# Mutations in a nanobody designed against a TPR repeat-containing protein

The target was a TPR repeat-containing protein from Geobacteraceae.

Target sequence: MNRSEIQQRKGTAGKVGESDAEELYRQGTEALQARNFALAFRLLRGALDRKRSPEHLSQFALALAHYTGNDRAGVALCQEAIRSEPRNPNHFLRLGTIYLVAGRKKEAVRIFNLGLRVGRHAGITRILQALGQRDKPVLPFLARTNPLNKYLGKMRNNFFKKDR

Starting nanobody, numbered sequentially along the chain: QVQLVESGGGLVQAGGSLRLSCGASGTAISNYYMGWYRQASGKQRELVASINPGGDIYYADSVKGRFTISRDNAKNTVYLQMNSLKPEDTAVYYCKARRYGSAGALHYWGQGTQVTVSS

Predicted structure:
């Protein structure tokens, strides 16, 4: 196990506060978007250790599922975040995605639909469309410049496998 | 066609040891996430241990220090060494392979091997 480079550069210099937690969260979220799951896991664990907010918790849960395959723990952590913030659809996006990573499409779709009942969420809407409308293209100019558009294309391609 | 076959399960007394093997065919496992999962009767399937393509290893807290996952790419096989076995470790143990690629994620499961630990 190698936790080396980020912690070494920051690790012993001084006390780190909640502002450091938010920076680790931001960097961990970027690593998730880049599919660098080892880095995302380390950064988001660091953020969570410093500040156990519901946003940090559910994002860490997603990284945990990707990196370790511990889908059950990921589900439980997202459920904790939902209990704390039941009207935040981000947690439902992340929980549904954990189910997709686990190969549990039926559960994922149920969770995504619950998320849309608690609030508007463009990311959930796009994933549900991709799961029901597998061939609809993302707009070309967004694909050139928008990492979110690239991420959605990858999620659609990555999660369109039938469950066994 | 990728296939995973577990072996090495059986009946063992508490405190004993077993070594599970997961042999893969149809692909080289070096680029796969490989995981051991278990499912006790009436319970949800849970992760026991995993090893990523880069060699990073994760253990569930309930088995840390007692179980060891390893991978032999030349034999295309993943192992789970299980020491200090407890009755709570009784379950069907499954091997899983997962690979991310440009076309999406691929998931493969073995058929499982029973481990029974008698008190």
């Amino acid at each position: 196990m190698n936790r080396s480079e980020i912690q070494q550069r920051k690790g012993t210099a001084g006390k780190v506060g909640e502002s450091d937690a938010e920076e680790l969260y931001r960097q961990g979220t970027e690593a998730l978007q880049a599919r660098n799951f080892a880095l995302a896991f380390r950064l988001l664990r660091g953020a969570l250790d410093r500040k156990r907010s519901p946003e940090h918790l559910s994002q860490f849960a997603l990284a945990l599922a990707h990196y370790t395959g511990n889908d059950r723990a990921g589900v439980a952590l997202c459920q904790e975040a939902i209990r704390s913030e039941p009207r935040n659809p981000n947690h439902f996006l992340r929980l549904g995605t954990i189910y997709l990573v686990a190969g549990r499409k039926k559960e994922a779709v149920r969770i995504f639909n619950l998320g849309l009942r608690v609030g508007r969420h463009a990311g959930i809407t796009r994933i549900l469309q991709a799961l029901g409308q597998r061939d609809k293209p993302v707009l070309p100019f967004l694909a050139r410049t928008n990492p979110l558009n690239k991420y959605l294309g990858k999620m659609r391609n990555n999660f369109f496998k039938k469950d066994r | 066609q990728v296939q995973l076959v577990e072996s090495g399960g059986g009946l063992v007394q508490a405190g004993g040891s077993l070594r599970l093997s997961c042999g893969a065919s149809g692909t080289a496992i070096s680029n796969y996430y490989m995981g051991w999962y278990r499912q006790a009767s009436g319970k949800q399937r849970e992760l026991v241990a995993s090893i990523n393509p880069g060699g990073d290893i994760y253990y569930a807290d309930s088995v840390k220090g007692r179980f060891t996952i390893s991978r032999d790419n030349a034999k295309n096989t993943v192992y789970l060494q299980m020491n200090s076995l407890k009755p709570e470790d009784t379950a069907v143990y499954y091997c899983k392979a997962r690979r991310y690629g440009s076309a999406g994620a691929l998931h493969y499961w073995g058929q499982g091997t029973q481990v029974t630990v008698s008190s």

Binding was never measured; all structures and outcomes described here are computational predictions.

Trial 1. The binder mutations D56G+G104A+Y108S were computed to be strongly unfavorable relative to the starting design. D56, in CDR2, had hydrogen bonded to target Y67 and packed against it, whereas G104 and Y108 in CDR3 had no persistent contacts. The variant could not be placed reliably on the target. Glycine cannot replace the side-chain interactions of D56, but the three effects were not separated. The starting design remained the working design.

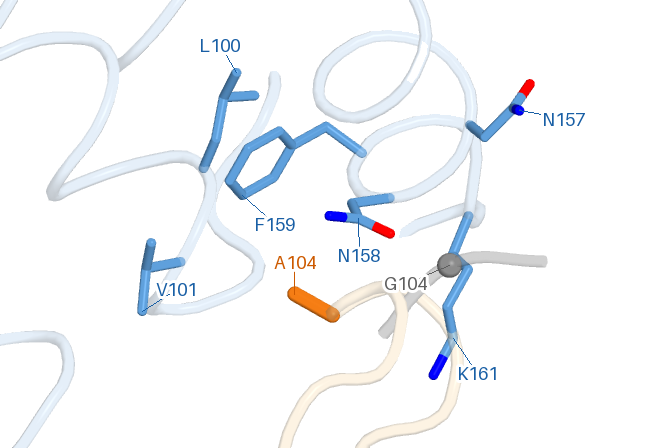
G104A overlaid on the earlier pose near target L100 and V101, with the old side chain in gray, the new one in orange and target residues in blue. In every panel, a dashed line is a polar contact in that particular model; the text counts only contacts that most of the models share.

Trial 2. D56Y+G101S+H107W was computed to be highly unfavorable and was discarded. Besides D56, it altered two CDR3 residues: G101, which grazed target R35, and H107, which hydrogen bonded to the backbone of target V101 and lay against A102. No dependable binding pose emerged. Tryptophan may have been too bulky for that site, although any of the mutations could have been responsible.

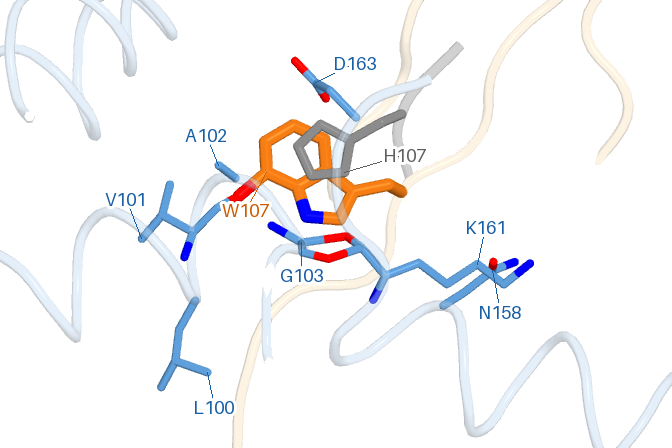
H107W with target L100, V101, A102 and G103.

Trial 3. The CDR3 pair R98S+Y100F was also computed to be strongly unfavorable, and the working design was unchanged. R98 had hydrogen bonded to the backbone of target A65 and H66 while packing on V101. Y100 had rested against target R35, F37 and H66, with a hydrogen bond to H66. Serine lacks the reach of arginine and phenylalanine lacks the tyrosine hydroxyl, so both losses may have contributed to the absence of a well-defined complex.

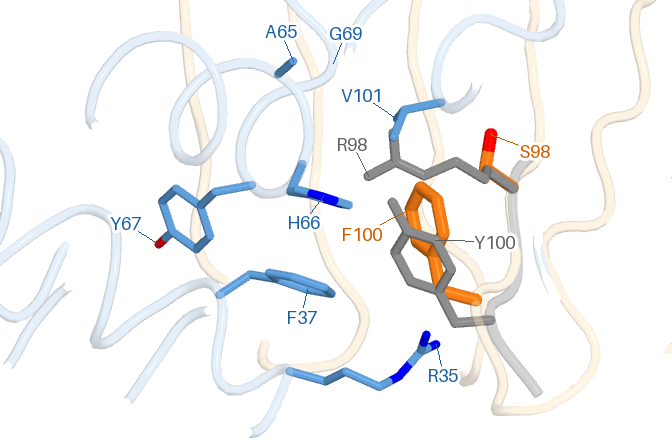
R98S+Y100F overlaid on the earlier pose, with target R35, F37, A65, H66 and V101.

Trial 4. Y100L+A103I, both in CDR3, was computed to be favorable and gave a new working design. Leucine gave up the hydrogen bond to target H66 and the packing on R35, but kept contact with F37 and H66 and added V101. Isoleucine lightly touched target L100, A130 and L131, where alanine had made no lasting contact. Binder G101 also gained a backbone hydrogen bond to target R35, and binder A105 settled against target V101. Aliphatic side chains appeared to suit this largely hydrophobic surface, though neither mutation was tested alone.

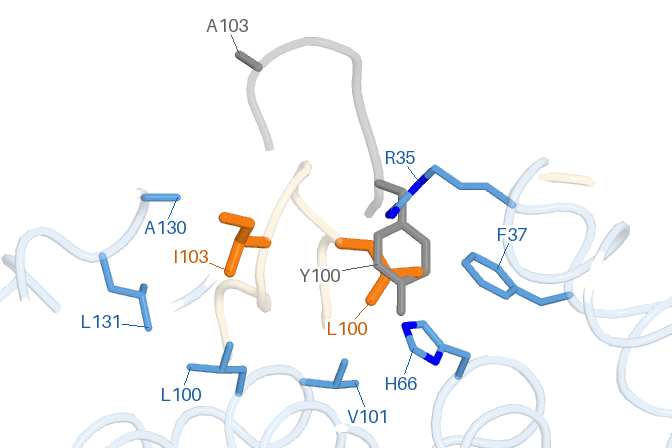
Y100L+A103I with target R35, F37, H66, L100, V101, A130 and L131.

Trial 5. On its own, D56Y was computed to be favorable, and it was carried forward. The CDR2 aspartate had by this point only packed against target Y67, while tyrosine spanned F41, Y67 and T68. The pose shifted, bringing binder N52 against target Y67. In exchange, binder L47 lost its packing on target N70, and binder S50 and Y58 lost a hydrogen bond and packing, respectively, with target T68. The wider aromatic contact presumably outweighed these losses. The result in trial 2 therefore probably reflected the accompanying mutations or the earlier CDR3 sequence.

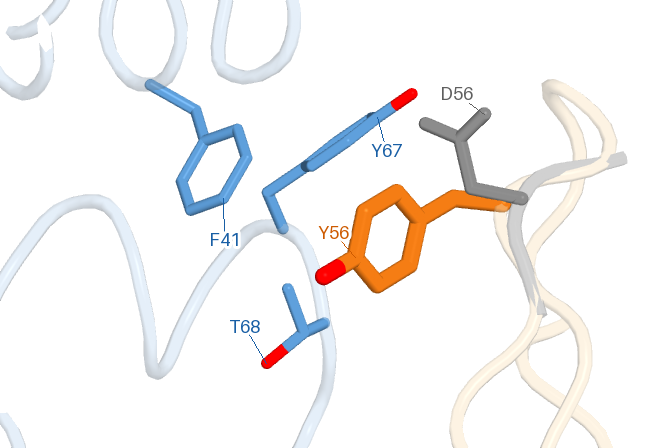
D56Y with target F41, Y67 and T68, the old binder overlaid on the new pose.

Trial 6. The combination S50I+Y56F+G104L was computed to be markedly unfavorable and was not kept. In CDR2, I50 packed on target T68 and G69, more contact than serine had made, but F56 retained only Y67. In CDR3, L104 reached target L131. The binder shifted and its Y58 gained a hydrogen bond to target N70. However, binder L100 left target H66 and V101, and the backbone of binder S102 lost a hydrogen bond to target R35. The added hydrophobic bulk seemed to come at the expense of established CDR3 contacts.

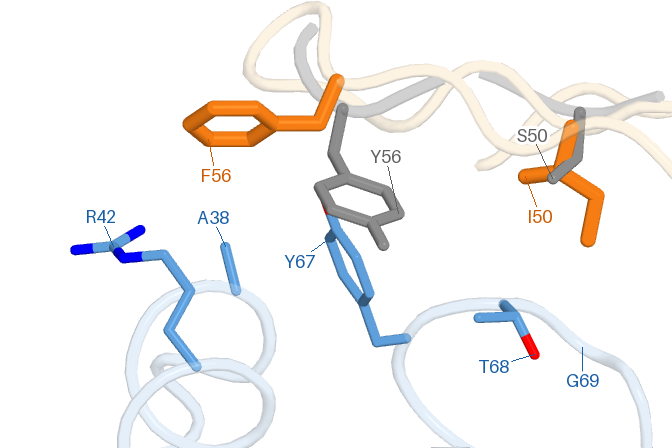
S50I+Y56F with target Y67, T68 and G69, the old binder overlaid on the new pose.

Trial 7. For Y58F+I103N, the effect was computed to be strongly unfavorable, leaving the working design in place. CDR2 position 58 brushed target N70 with either ring, and N103 in CDR3 stayed in loose contact with target L100 and A130 while adding I127. The pose nevertheless moved, separating binder Y56 from target F41 and breaking the bond from binder S102 to target R35. A polar amide may fit poorly among these nonpolar residues, but the local contacts changed too little to establish a cause.

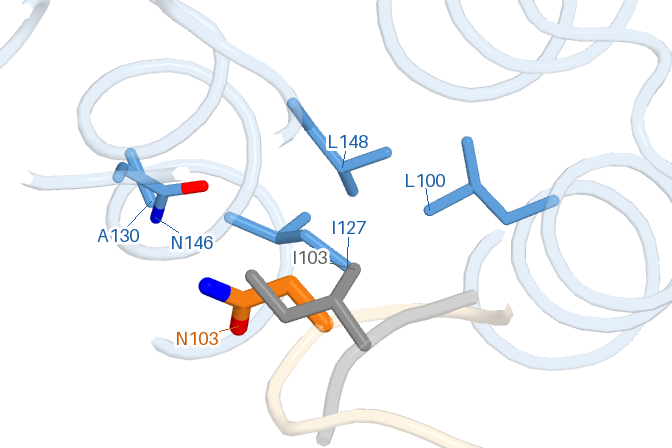
I103N with target L100, I127 and A130.

Trial 8. The single CDR3 mutation S102G was computed to be highly unfavorable and was rejected. Serine had hydrogen bonded to target R35 through its backbone, which glycine could also do, so that contact did not explain why the variant had no reliable pose. One possibility is that a second glycine next to binder G101 made the loop too flexible.

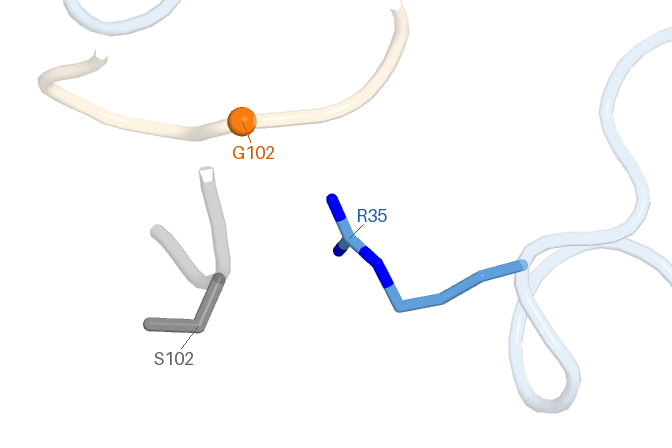
S102G overlaid on the earlier pose, with target R35.

Trial 9. Y56W+Y58N+R98N was computed to be very unfavorable and was dropped. It enlarged the CDR2 ring lying on target F41, Y67 and T68, removed the ring near target N70, and shortened the CDR3 side chain that reached the backbone of target A65 and H66. The position of the resulting binder was uncertain, and the individual effects could not be distinguished.

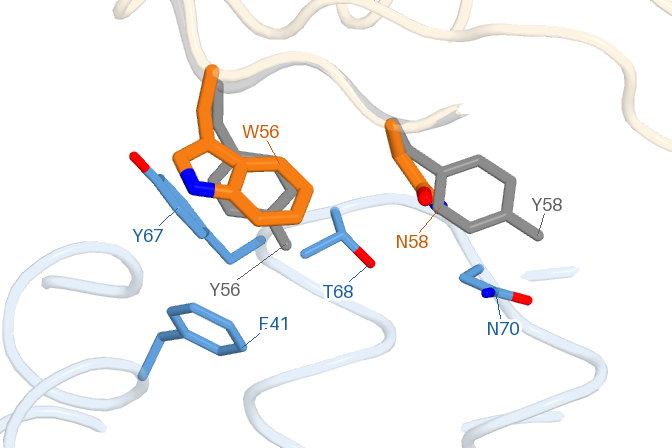
Y56W+Y58N overlaid on the earlier pose, with target F41, Y67, T68 and N70.

Trial 10. I57P in CDR2 was computed to be strongly unfavorable, so isoleucine was retained. I57 had no consistent target contact, and proline only grazed target Y67. As the pose shifted, binder I103 packed on target A130, but binder Y56 lost target F41 and binder S102 lost its bond to target R35. Proline restricts the backbone and lacks an amide hydrogen, so it may have distorted the strand beside Y56.

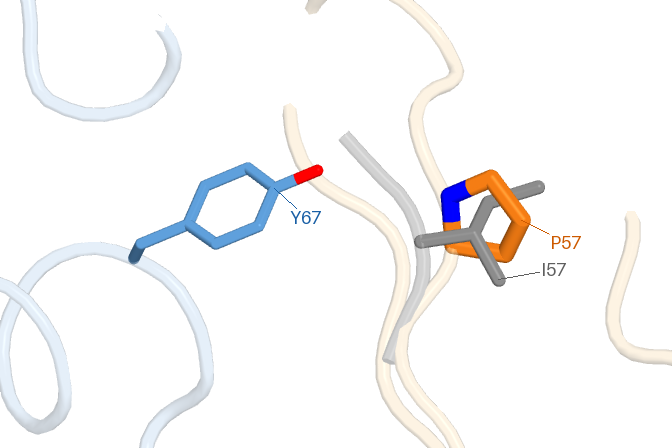
I57P with target Y67, the old binder overlaid on the new pose.

Trial 11. Y56R+R98E was computed to be sharply unfavorable and was set aside. The binder adopted a different pose, in which R56 had no stable contact. E98 hydrogen bonded to target N36 and packed on L39, away from the A65, H66 and V101 site used by arginine. Glutamate cannot donate hydrogen bonds to backbone carbonyls, which, together with the loss of the ring at 56, may explain the relocation.

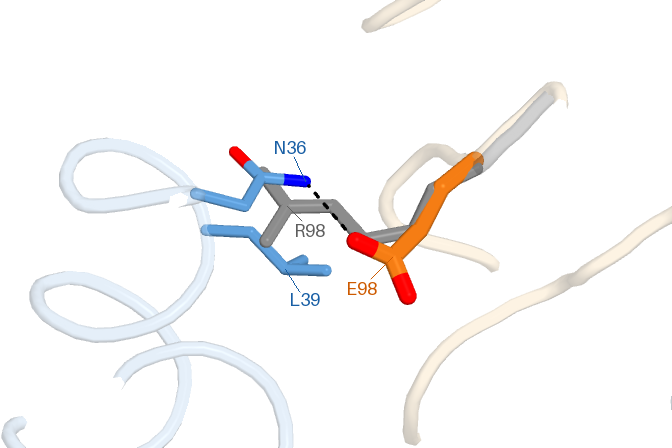
R98E with target N36 and L39, the old binder overlaid on the new pose.

Trial 12. The CDR3 mutations R98M+H107Y were computed to be strongly unfavorable, and neither was kept. Methionine preserved much of the length of arginine but neither its charge nor its hydrogen bond donors. Tyrosine replaced a smaller histidine that bonded to the backbone of target V101 and G103 and packed on A102. No reliable complex was predicted, plausibly because two sets of bonds to the target backbone were disturbed together.

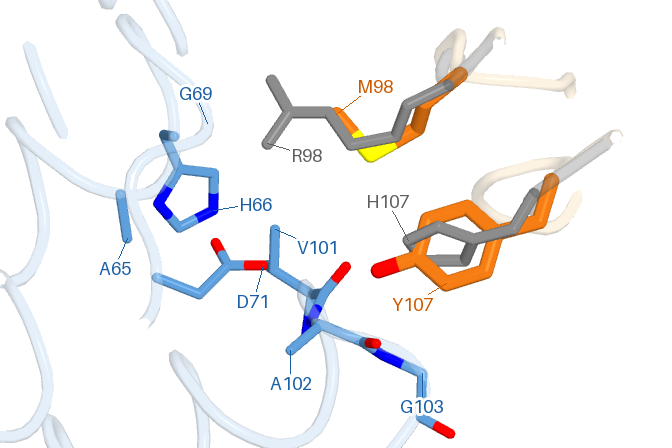
R98M+H107Y overlaid on the earlier pose, with target A65, H66, V101, A102 and G103.

Trial 13. Tested alone, L100F was computed to be highly unfavorable, and leucine stayed in CDR3. Phenylalanine kept target F37 but exchanged H66 and V101 for Y67. In the shifted pose, binder L47, S50 and Y58 regained contacts with target T68 or N70. Against this, binder Y56 lost target F41, binder R98 lost target V101, and binder S102 lost its bond to target R35. A flat ring apparently fitted this site less well than branched leucine, consistent with trial 4.

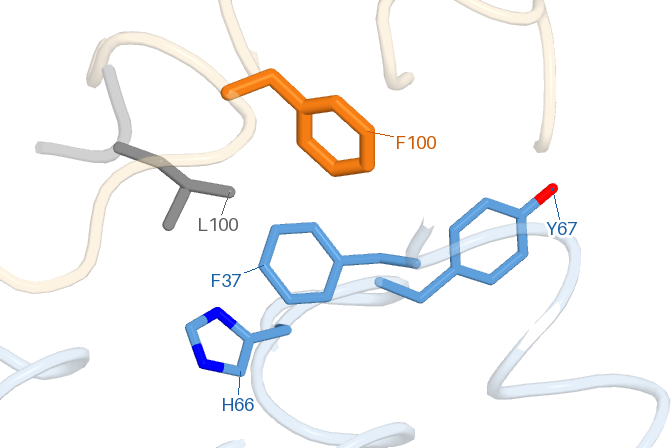
L100F with target F37, H66 and Y67, the old binder overlaid on the new pose.

Trial 14. R98N by itself was computed to be strongly unfavorable and was discarded. The hydrogen bonds to target A65 and H66 and the packing on V101 gave way to a complex with no settled pose. Asparagine can donate hydrogen bonds, but it is short and neutral. Together with the serine, glutamate and methionine variants, this suggested that the site needed the combined reach, donors and positive charge of arginine.

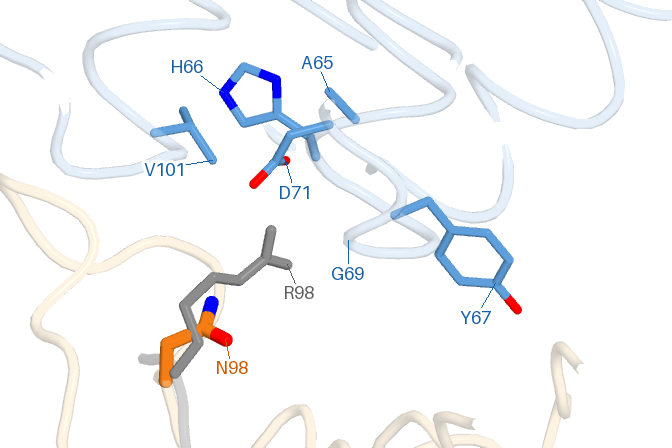
R98N overlaid on the earlier pose, with target A65, H66, D71 and V101.

Trial 15. R98E+S102R was computed to be very unfavorable, and the working design again stood. The variant could not be positioned with confidence. A new arginine elsewhere in CDR3 thus did not compensate for reversing the charge at 98. Repulsion between E98 and target D71, or between R102 and target R35, may have contributed.

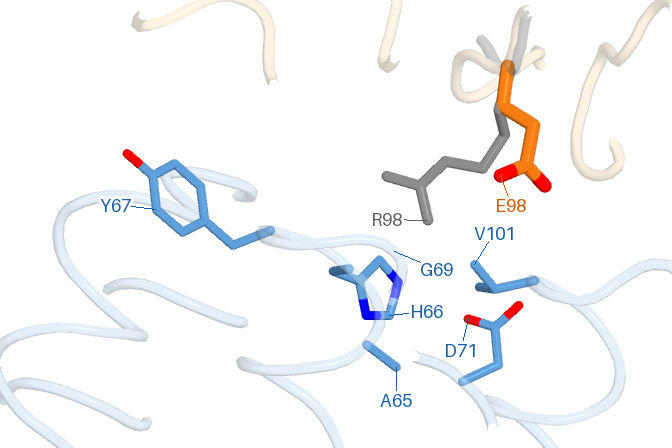
R98E overlaid on the earlier pose, with target A65, H66, D71 and V101.

Trial 16. Y33L+Y56D+H107N was computed to be favorable and became the working design. In CDR1, L33 kept contact with target T68 but not G69. The restored D56 hydrogen bonded to and packed on target Y67, giving up F41 and T68. In CDR3, N107 kept only the hydrogen bond to the backbone of target V101. With a shift in pose, binder N52 left target Y67 and binder R98 lost its bond to target A65. Meanwhile, framework Y37 bonded to the backbone of target G69, and framework Q44 bonded to and packed on target R72. The smaller side chains may have let the framework engage the target, but no single mutation could be credited.

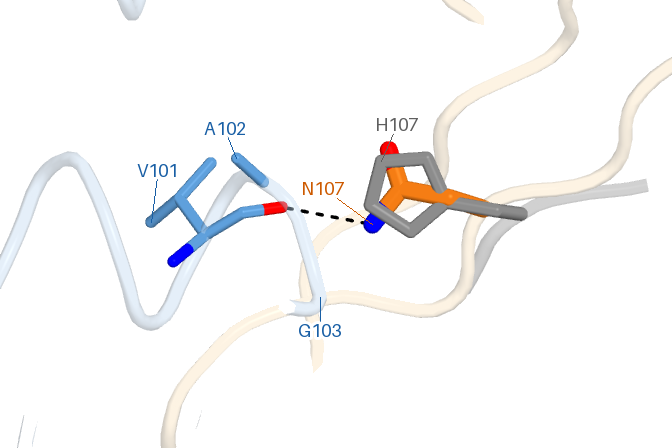
H107N with target V101, A102 and G103.

The design from trial 16 was the best overall. It carried Y33L+Y100L+A103I+H107N, had a confidently predicted interface, and was computed to be far more favorable than the starting design.

Final sequence: QVQLVESGGGLVQAGGSLRLSCGASGTAISNYLMGWYRQASGKQRELVASINPGGDIYYADSVKGRFTISRDNAKNTVYLQMNSLKPEDTAVYYCKARRLGSIGALNYWGQGTQVTVSS

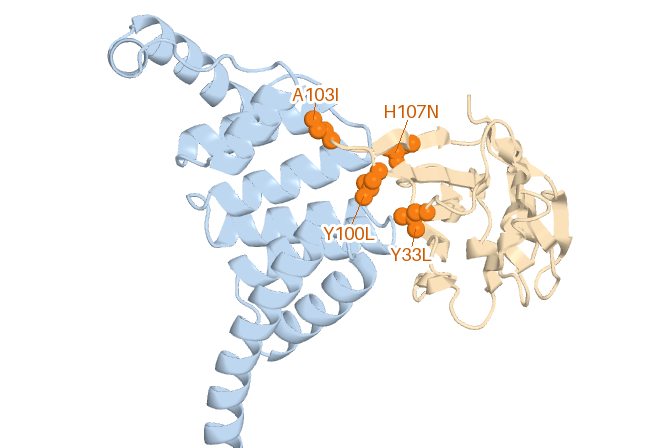
The final complex, with the target in pale blue, the binder in pale orange and side chains that differ from the start as orange spheres.

For this target, the predictions favor an interface led by CDR3. They favor arginine at binder position 98, which in the final model packed on target V101 and, along with binder K96, formed a salt bridge with target D71. They also favor aliphatic side chains on the hydrophobic surface: leucine at 100 against target R35, F37, H66 and V101, and isoleucine at 103 against target A130 and L131. The backbones of binder G101 and S102 should remain able to hydrogen bond to target R35, and position 107 appears to suit a modest polar residue, such as asparagine or histidine, that bonds to the backbone of target V101.

Along target Y67 to R72, the predictions favor a mixture of packing and hydrogen bonds. Binder L33, L47 and Y58 packed on T68, binder S50 and Y37 bonded to the backbone of T68 and G69, and binder Q44 engaged R72. Position 56 accepted either tyrosine or aspartate against target Y67, depending on the rest of the design. The clearest changes to avoid, each computed to be strongly unfavorable alone, were R98N, L100F, S102G and I57P. Other replacements of R98 and larger rings at 107 also fared poorly, though they were tested only in combination.